# Substitutions in a minibinder against a bacterial Fido domain

The binder covers a mostly helical surface of a bacterial Fido domain-containing protein, where exposed hydrophobic side chains lie beside a polar loop. All structures and outcomes here come from prediction, and none has been measured.

Target sequence: MLDIHQRQIQRFGGTNGVRDEGLLDSALAQPQATFGGELLHPTIGEQAAAYLYHLAMNHPFIDGNKRTAFAVMLTFLNLNSYTVNLSQEQAYNLVIRVVQREISKEELSVFLELHLQRK

Starting binder, 85 residues: PLDVKDAIEQAFKEFLEFFKPFDDDDDDDFDDEGLDEDELKEEFKEAFEEASKNTNSKNQEDIIRNVAKIFSKLDKFIKRKRKKQ

Co-folded model of the target and the binder:
């Protein structure tokens, strides 16, 4: 009985891969956040930046926070019919600059918008 | 509206182009040259199928949460392969 509940918790998000479910939930809520009924991140580039920034900075996973944050941002863009035109080194340096606090979320959004490609 | 499966698979293809230079914050910089692209594709397929079973979500937040689980499992696979060497 208790073992069944523990297995369900592990299946839904209490797995070894997530360090802090609250930090994950907080990061995932930011891109669609509103204030006074208005989106805080009204453009696709701003929402993509919010996904990458908050996941990378909140560190919600035990491992792979940088890779997972980038992959989540890519999925969001693809869901909205976009992709990014970045080299391997550009993508890596971008994420490192975010984590090292060398680029703000607003600067990140401007950079992403310059590199977005509509599919 | 875009097919969710297609979107996740496209993100995985783009991720494969970028994953090798990424360094994680749990360990030092390390070289993952021992990883095979075909092994990563198989692990992605398994993670995608596991995360997608018992869910028929059209909510973007739920989709993105499943994506996070998929790529978290890929990262654990990468770390496991490295430790065996």
């Amino acid at each position: 009985m208790l073992d069944i509940h523990q297995r369900q918790i592990q299946r839904f998000g209490g797995t070894n891969g997530v360090r802090d479910e609250g930090l994950l939930d907080s990061a995932l809520a930011q891109p669609q956040a509103t204030f006074g009924g208005e989106l805080l991140h009204p453009t696709i580039g701003e929402q993509a930046a919010a996904y990458l920034y908050h996941l990378a900075m909140n560190h919600p996973f035990i491992d792979g926070n940088k890779r997972t944050a980038f992959a989540v941002m890519l999925t969001f863009l693809n869901l909205n019919s976009y992709t990014v035109n970045l080299s391997q080194e550009q993508a890596y340096n971008l994420v490192i600059r975010v984590v090292q606090r060398e680029i703000s979320k607003e600067e990140l959004s401007v950079f992403l918008e310059l590199h977005l490609q509509r599919k | 509206p875009l097919d969710v499966k297609d979107a996740i698979e496209q993100a995985f293809k783009e991720f494969l182009e970028f994953f090798k230079p990424f360094d994680d914050d749990d360990d030092d910089d390390f070289d993952d040259e021992g990883l095979d692209e075909d092994e990563l594709k198989e692990e992605f397929k398994e993670a995608f199928e596991e995360a997608s079973k018992n869910t028929n979500s059209k909510n973007q937040e739920d989709i993105i949460r499943n994506v996070a689980k998929i790529f978290s499992k890929l990262d654990k696979f990468i770390k496991r392969k490295r430790k065996k060497q």

Each variant is compared with the parent sequence, meaning the best design up to that point.

## 1. Ala7Phe

Ala7Phe is inferior by the score. In the binder's first helix, Ala7 rests against target Asn78 and Leu79. The phenylalanine keeps only Asn78, and binder Ala11 loses target Leu74 and Thr75. The ring probably holds the helix away from the surface.

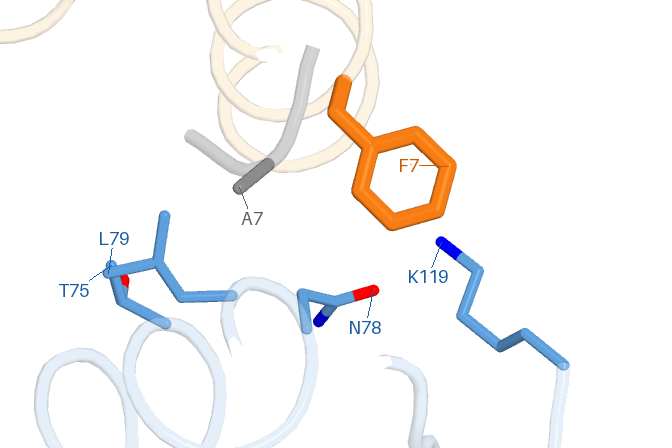
Ala7Phe near target Thr75, Asn78 and Leu79, with the old side chain gray, the new one orange and target residues blue. The close-ups each come from a single predicted structure, whose polar contacts are dashed; the text follows the consensus of the predictions, so the two can differ.

## 2. Gln60Thr

By the score, Gln60Thr is inferior to the parent sequence. Both side chains touch target Phe76 from the binder's third helix. Binder Glu14 loses its contact with target Leu74, but that distant change does little to explain the result.

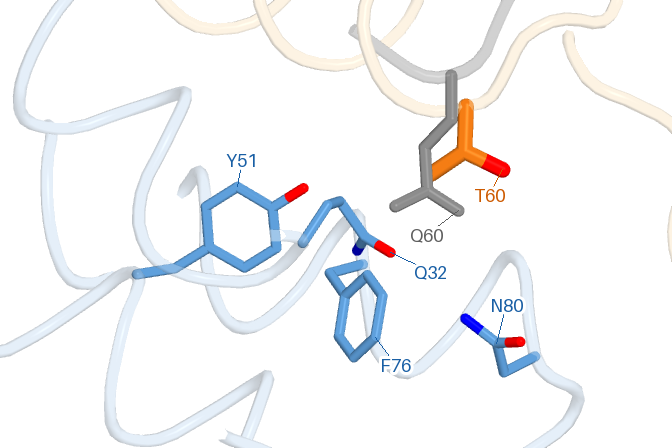
Gln60Thr with target Tyr51, Phe76 and Asn80.

## 3. Ala68His, Phe71Pro, Asp75Ala

This trio is far inferior by the score, and the binder has no reliable predicted placement. In the parent's third helix, Ala68 meets target Phe61, Phe71 meets target Ala71, and Asp75 bonds to target Gly64 and Arg67. Crowding by histidine, a helix disrupted by proline and lost polar bonds are all plausible causes.

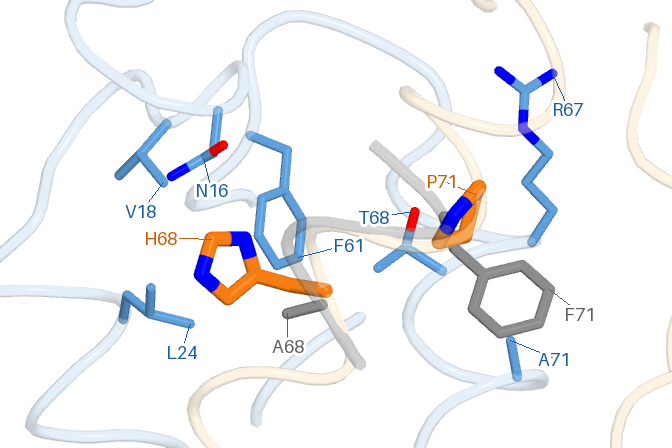
Ala68His and Phe71Pro with target Phe61, Thr68 and Ala71.

## 4. Leu2Glu, Ala11Phe, Phe18Tyr

Together these give a variant that is inferior by the score. Near the binder's N-terminus, Glu2 gives up leucine's contact with target Asn78. In the first helix, Phe11 reaches that asparagine, while Tyr18 hydrogen-bonds to the target backbone at Val84 and Leu86. Binder Ala7 and Ile64 lose target Leu79 and Thr75, respectively, so bulk at position 11 may be disturbing nearby packing.

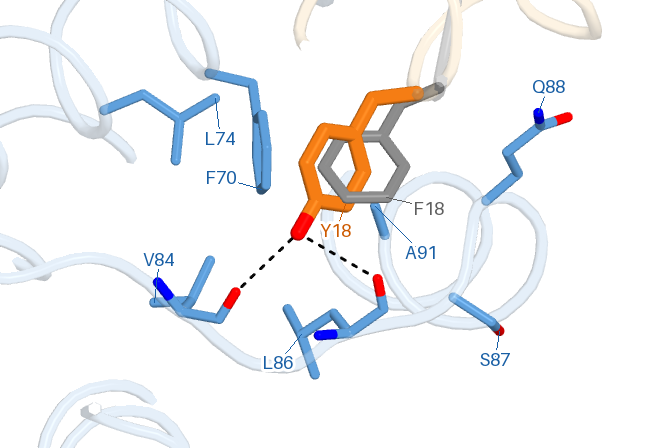
Phe18Tyr with target Phe70, Val84 and Leu86.

## 5. Phe19Trp, Glu46Lys, Asp75Asn

The score puts this variant about level with the parent sequence. Binder Trp19 lies against target Arg67 as phenylalanine did, and position 46, in the second helix, makes no lasting contact either way. Binder Asn75 trades a salt bridge to target Arg67 for hydrogen bonds to Arg67 and Thr68, apparently an even exchange.

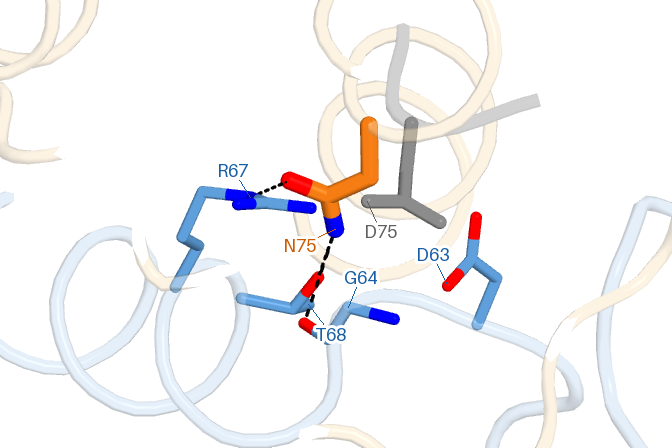
Asp75Asn with target Gly64, Arg67 and Thr68.

## 6. Phe18Tyr, Phe22Ile, Asp75Asn

This combination is superior by the score and becomes the parent sequence. Binder Tyr18 keeps its ring against target Phe70 and Ala91 and adds a hydrogen bond to the Leu86 backbone. In the following binder loop, Ile22 gives up target Tyr92, keeps Arg67 and Val95, and gains Lys66 and Phe70. Binder Asn75 again bonds to target Arg67 and Thr68.

A tyrosine hydroxyl suits a hydrophobic site edged by exposed backbone. However, Tyr18 and Asn75 have each appeared in variants that bring no gain, so credit cannot be assigned.

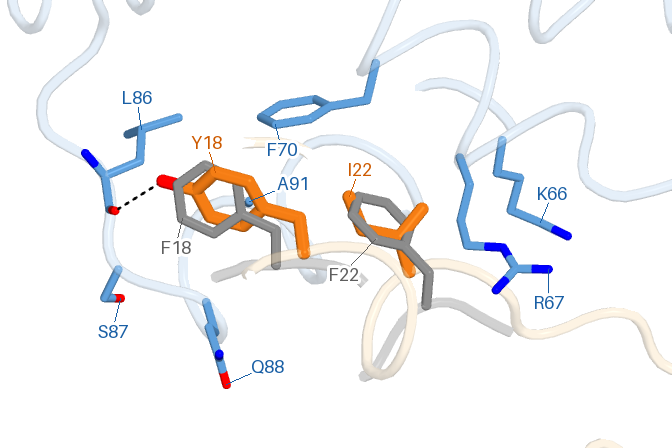
Phe18Tyr and Phe22Ile with target Lys66, Phe70 and Leu86.

## 7. Phe15Arg, Gln60Arg, Lys79Gln

These three are far inferior by the score, with no dependable docked model. In the parent, first-helix Phe15 covers target Arg67 and Ala71, Gln60 contacts target Phe76 and Asn80, and third-helix Lys79 pairs with target Asp63. Arg15 would put a positive charge on a largely nonpolar patch beside another arginine, though the other substitutions may also hurt.

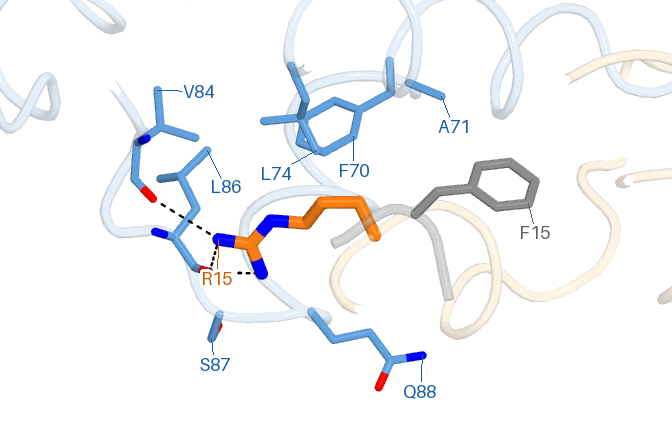
Phe15Arg with target Phe70, Ala71 and Leu74.

## 8. Ala7Leu, Lys20Tyr, Ala68Ser

The variant is far inferior by the score, and the prediction cannot place it with confidence. Binder Lys20, in a loop, has no stable target contact to lose. The two alanines are likelier culprits: leucine adds bulk beside target Asn78 and Leu79, and serine brings a hydroxyl up to target Phe61.

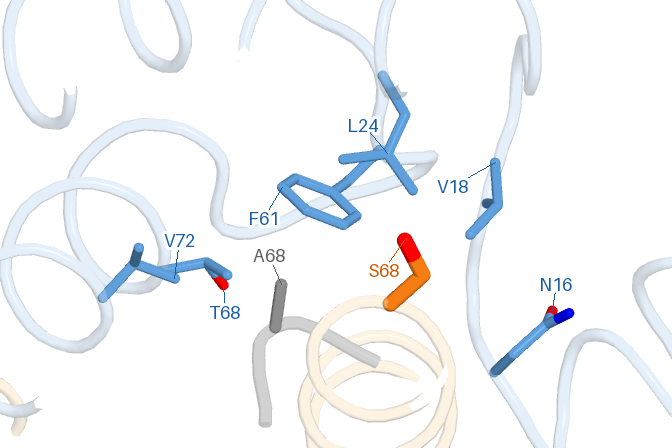
Ala68Ser, laid onto the earlier design's pose, with target Phe61, Thr68 and Val72.

## 9. Phe19Trp, Asp23Pro, Phe71Leu

By the score this set is superior, and all three substitutions are carried forward. Binder Trp19 stays against target Arg67 and adds a hydrogen bond involving the backbone. In the binder loop, Asp23 only grazed that arginine, whereas Pro23 settles on target Lys66 and Tyr92. Binder Leu71 touches target Ala71 more lightly than phenylalanine did.

Proline may stiffen the loop, or the smaller leucine may let the helices settle, as binder Phe15 now reaches target Leu74. Neither idea is tested separately.

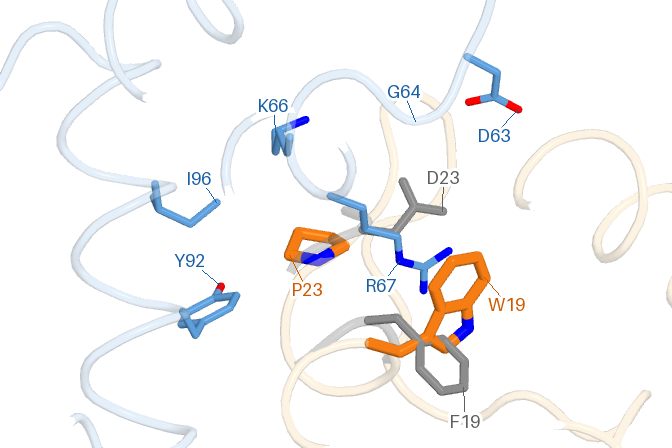
Asp23Pro and Phe19Trp with target Lys66, Arg67 and Tyr92.

## 10. Ala11Gln, Pro21Ala, Glu61Arg

The result is inferior by the score. Binder Gln11 hydrogen-bonds to target Asn78 but abandons Leu74 and Thr75. Loop residue Ala21 keeps proline's contact with target Gln88, and third-helix Arg61 lies more fully on target Leu28 and reaches Ala29. The binder shifts, and its Val4 and Ala7 leave target Leu79, again suggesting that position 11 has little spare room.

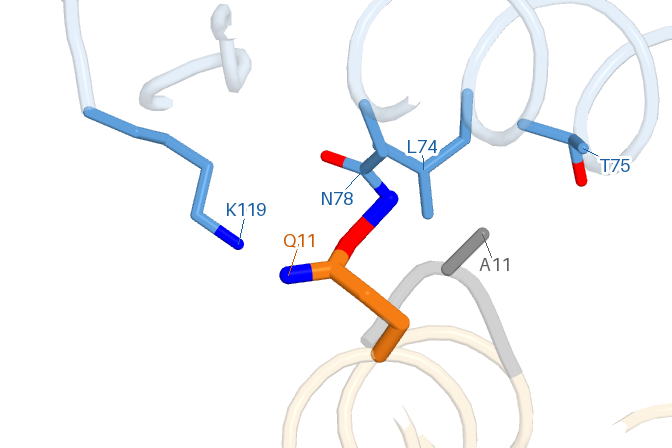
Ala11Gln with target Leu74, Thr75 and Asn78.

## 11. Tyr18Phe, Asp24Glu, Asp25Glu

Making these three substitutions is inferior by the score. Without the hydroxyl, binder Phe18 loses the bond to the target's Leu86 backbone, along with packing on Leu74. In the binder's acidic loop, Glu24 moves its salt bridge from target Arg67 to Lys66. Binder Glu25 only brushes Lys66, forfeiting aspartate's bonds to target Gly64 and Asn65. Either the tyrosine or the loop could account for the drop.

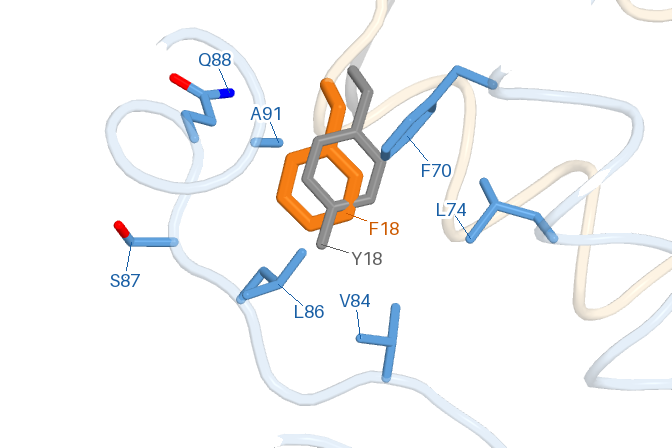
Tyr18Phe with target Phe70, Leu74 and Leu86.

## 12. Gln10Glu, Asp25Glu, Ala47Val

Here the score is essentially unchanged, and the parent sequence stays. First-helix Glu10 leaves target Asn78 for a salt bridge with Lys119, and second-helix Val47 touches target Phe12 as alanine did. Binder Glu25 exchanges its bonds around target Asn65 for one to His59. That network therefore looks dispensable, unless the new salt bridge compensates.

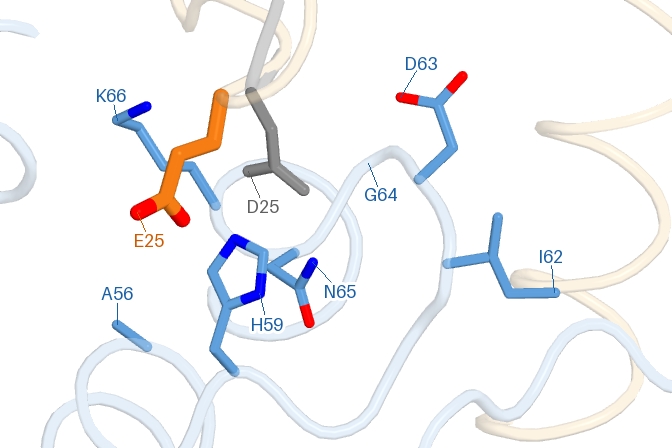
Asp25Glu with target His59, Asn65 and Lys66.

## 13. Pro23Ser, Phe30Met, Glu50Ile

This variant roughly ties with the parent sequence by the score. Binder Ser23 retains only light contact with target Lys66 and Tyr92, loop residue Met30 grazes target Arg67, and second-helix Ile50 loses glutamate's contact with target Phe12. The tie argues against proline being the sole source of the gain in variant 9.

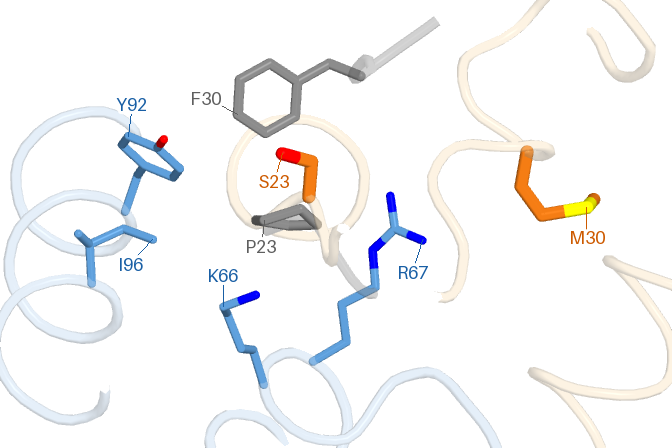
Pro23Ser and Phe30Met with target Lys66, Arg67 and Tyr92.

## 14. Asp25Glu, Phe30Asp, Glu46Ser

By the score, these make no real difference. Binder Glu25 keeps the salt bridge to target Lys66 but drops the hydrogen bonds, and position 30 stays off the target. Binder Ser46 loses a salt bridge to target Arg7. With Asp25Glu tolerated twice, suspicion in variant 11 moves toward Tyr18Phe or Asp24Glu.

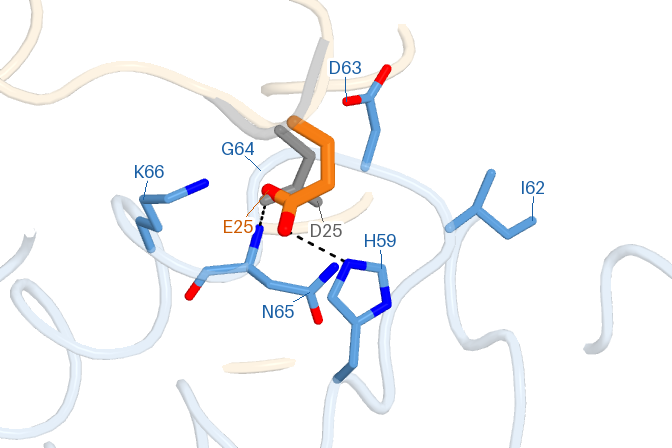
Asp25Glu with target Gly64, Asn65 and Lys66.

## 15. Ile64Leu

Ile64Leu is superior by the score and joins the parent sequence. In the binder's third helix, Ile64 touches target Tyr51, Phe76 and Leu79. Leucine keeps these and adds Val72 and Thr75. It branches farther from the backbone and suits helices better, so it probably fills this hydrophobic patch more comfortably. Here the gain belongs to a single substitution.

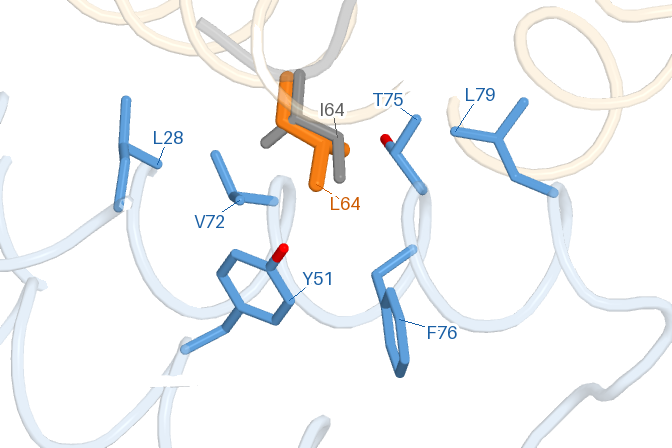
Ile64Leu with target Tyr51, Val72, Thr75, Phe76 and Leu79.

## 16. Asp32Ile

On its own, Asp32Ile is inferior by the score. Binder Asp32, in the acidic loop, only skims target Arg67, and isoleucine makes no lasting contact. Binder Phe15, Tyr18 and Trp19 also lose target Phe70, Leu74 and Arg67, respectively. Negative charge near the arginine may help, although the local contact alone explains little.

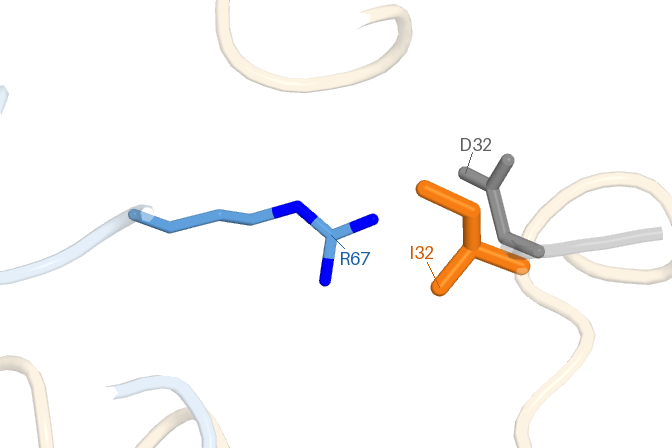
Asp32Ile with target Arg67.

## 17. Gln10Tyr, Trp19Asp, Ala47Trp

The three together are far inferior by the score. Binder Tyr10 moves from target Asn78 to Leu74, Asp19 forms a salt bridge with target Arg67, and Trp47 lies more fully on target Phe12. The binder shifts, pulling its Ala11 off target Leu74 and Asn78. The new contacts apparently fail to offset the disturbed first helix.

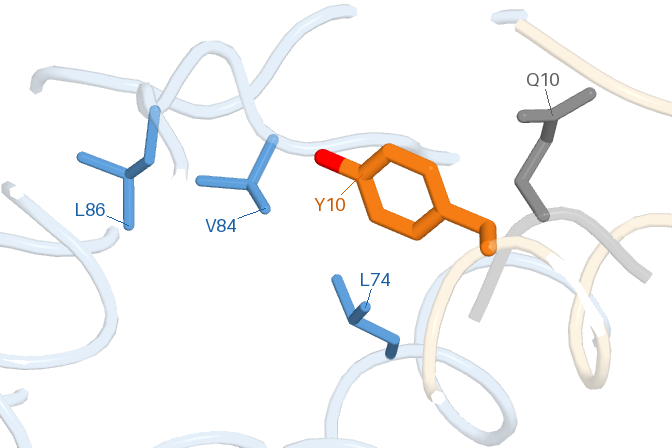
Gln10Tyr, with the old binder laid onto the new pose, beside target Leu74, Val84 and Leu86.

## 18. Glu50Arg, Arg65Lys, Ala68Gly

By the score, this variant is far inferior. Binder Arg50 leaves target Phe12, and binder Glu43 and Glu46 lose their salt bridges to target Arg11 and Arg7, perhaps because of the added positive charge. Third-helix Lys65 keeps the pairing with target Asp25 and adds Glu21. Binder Gly68 hardly reaches target Phe61, and glycine may also loosen the helix.

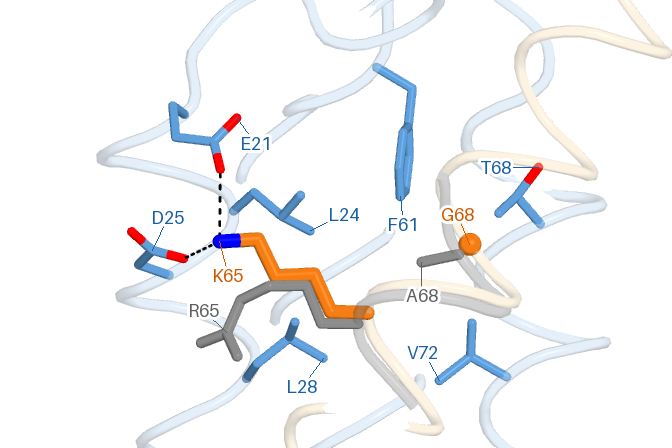
Arg65Lys and Ala68Gly with target Glu21, Asp25 and Phe61.

## What this target wants from a binder

The best design is variant 15, which is far superior to the start by the score and has a confidently predicted interface. It carries Phe18Tyr, Phe19Trp, Phe22Ile, Asp23Pro, Ile64Leu, Phe71Leu and Asp75Asn.

Final binder: PLDVKDAIEQAFKEFLEYWKPIPDDDDDDFDDEGLDEDELKEEFKEAFEEASKNTNSKNQEDILRNVAKILSKLNKFIKRKRKKQ

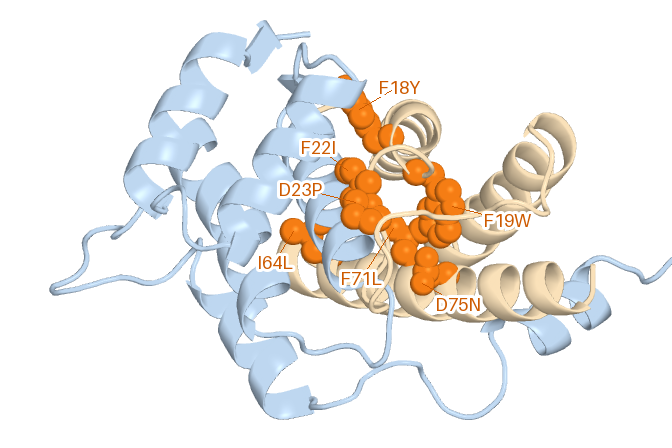
The whole final complex, with the target pale blue, the binder pale orange and side chains that differ from the start as orange spheres.

The predictions favor close hydrophobic packing by the binder's first and third helices. The clearest preference is leucine at binder position 64, against target Tyr51, Val72, Phe76 and Leu79. They also favor alanine at binder positions 7, 11 and 68, where every replacement comes in an inferior variant, though only Ala7Phe is tested alone.

Around target Phe70 and Arg67, the favored binder has Phe15, Trp19 and Ile22, plus Tyr18 to reach the target's Leu86 backbone. That evidence comes from combined substitutions.

At the polar edge, the models favor keeping binder Gln60 and Asp32, and accept Asn75 beside target Gly64 and Arg67. Binder positions 23, 25, 30 and 46 look more forgiving. The predictions argue against enlarging the alanines, putting charge on the first helix's aromatic face or placing proline within the third helix, even when a variant gains a new polar bond.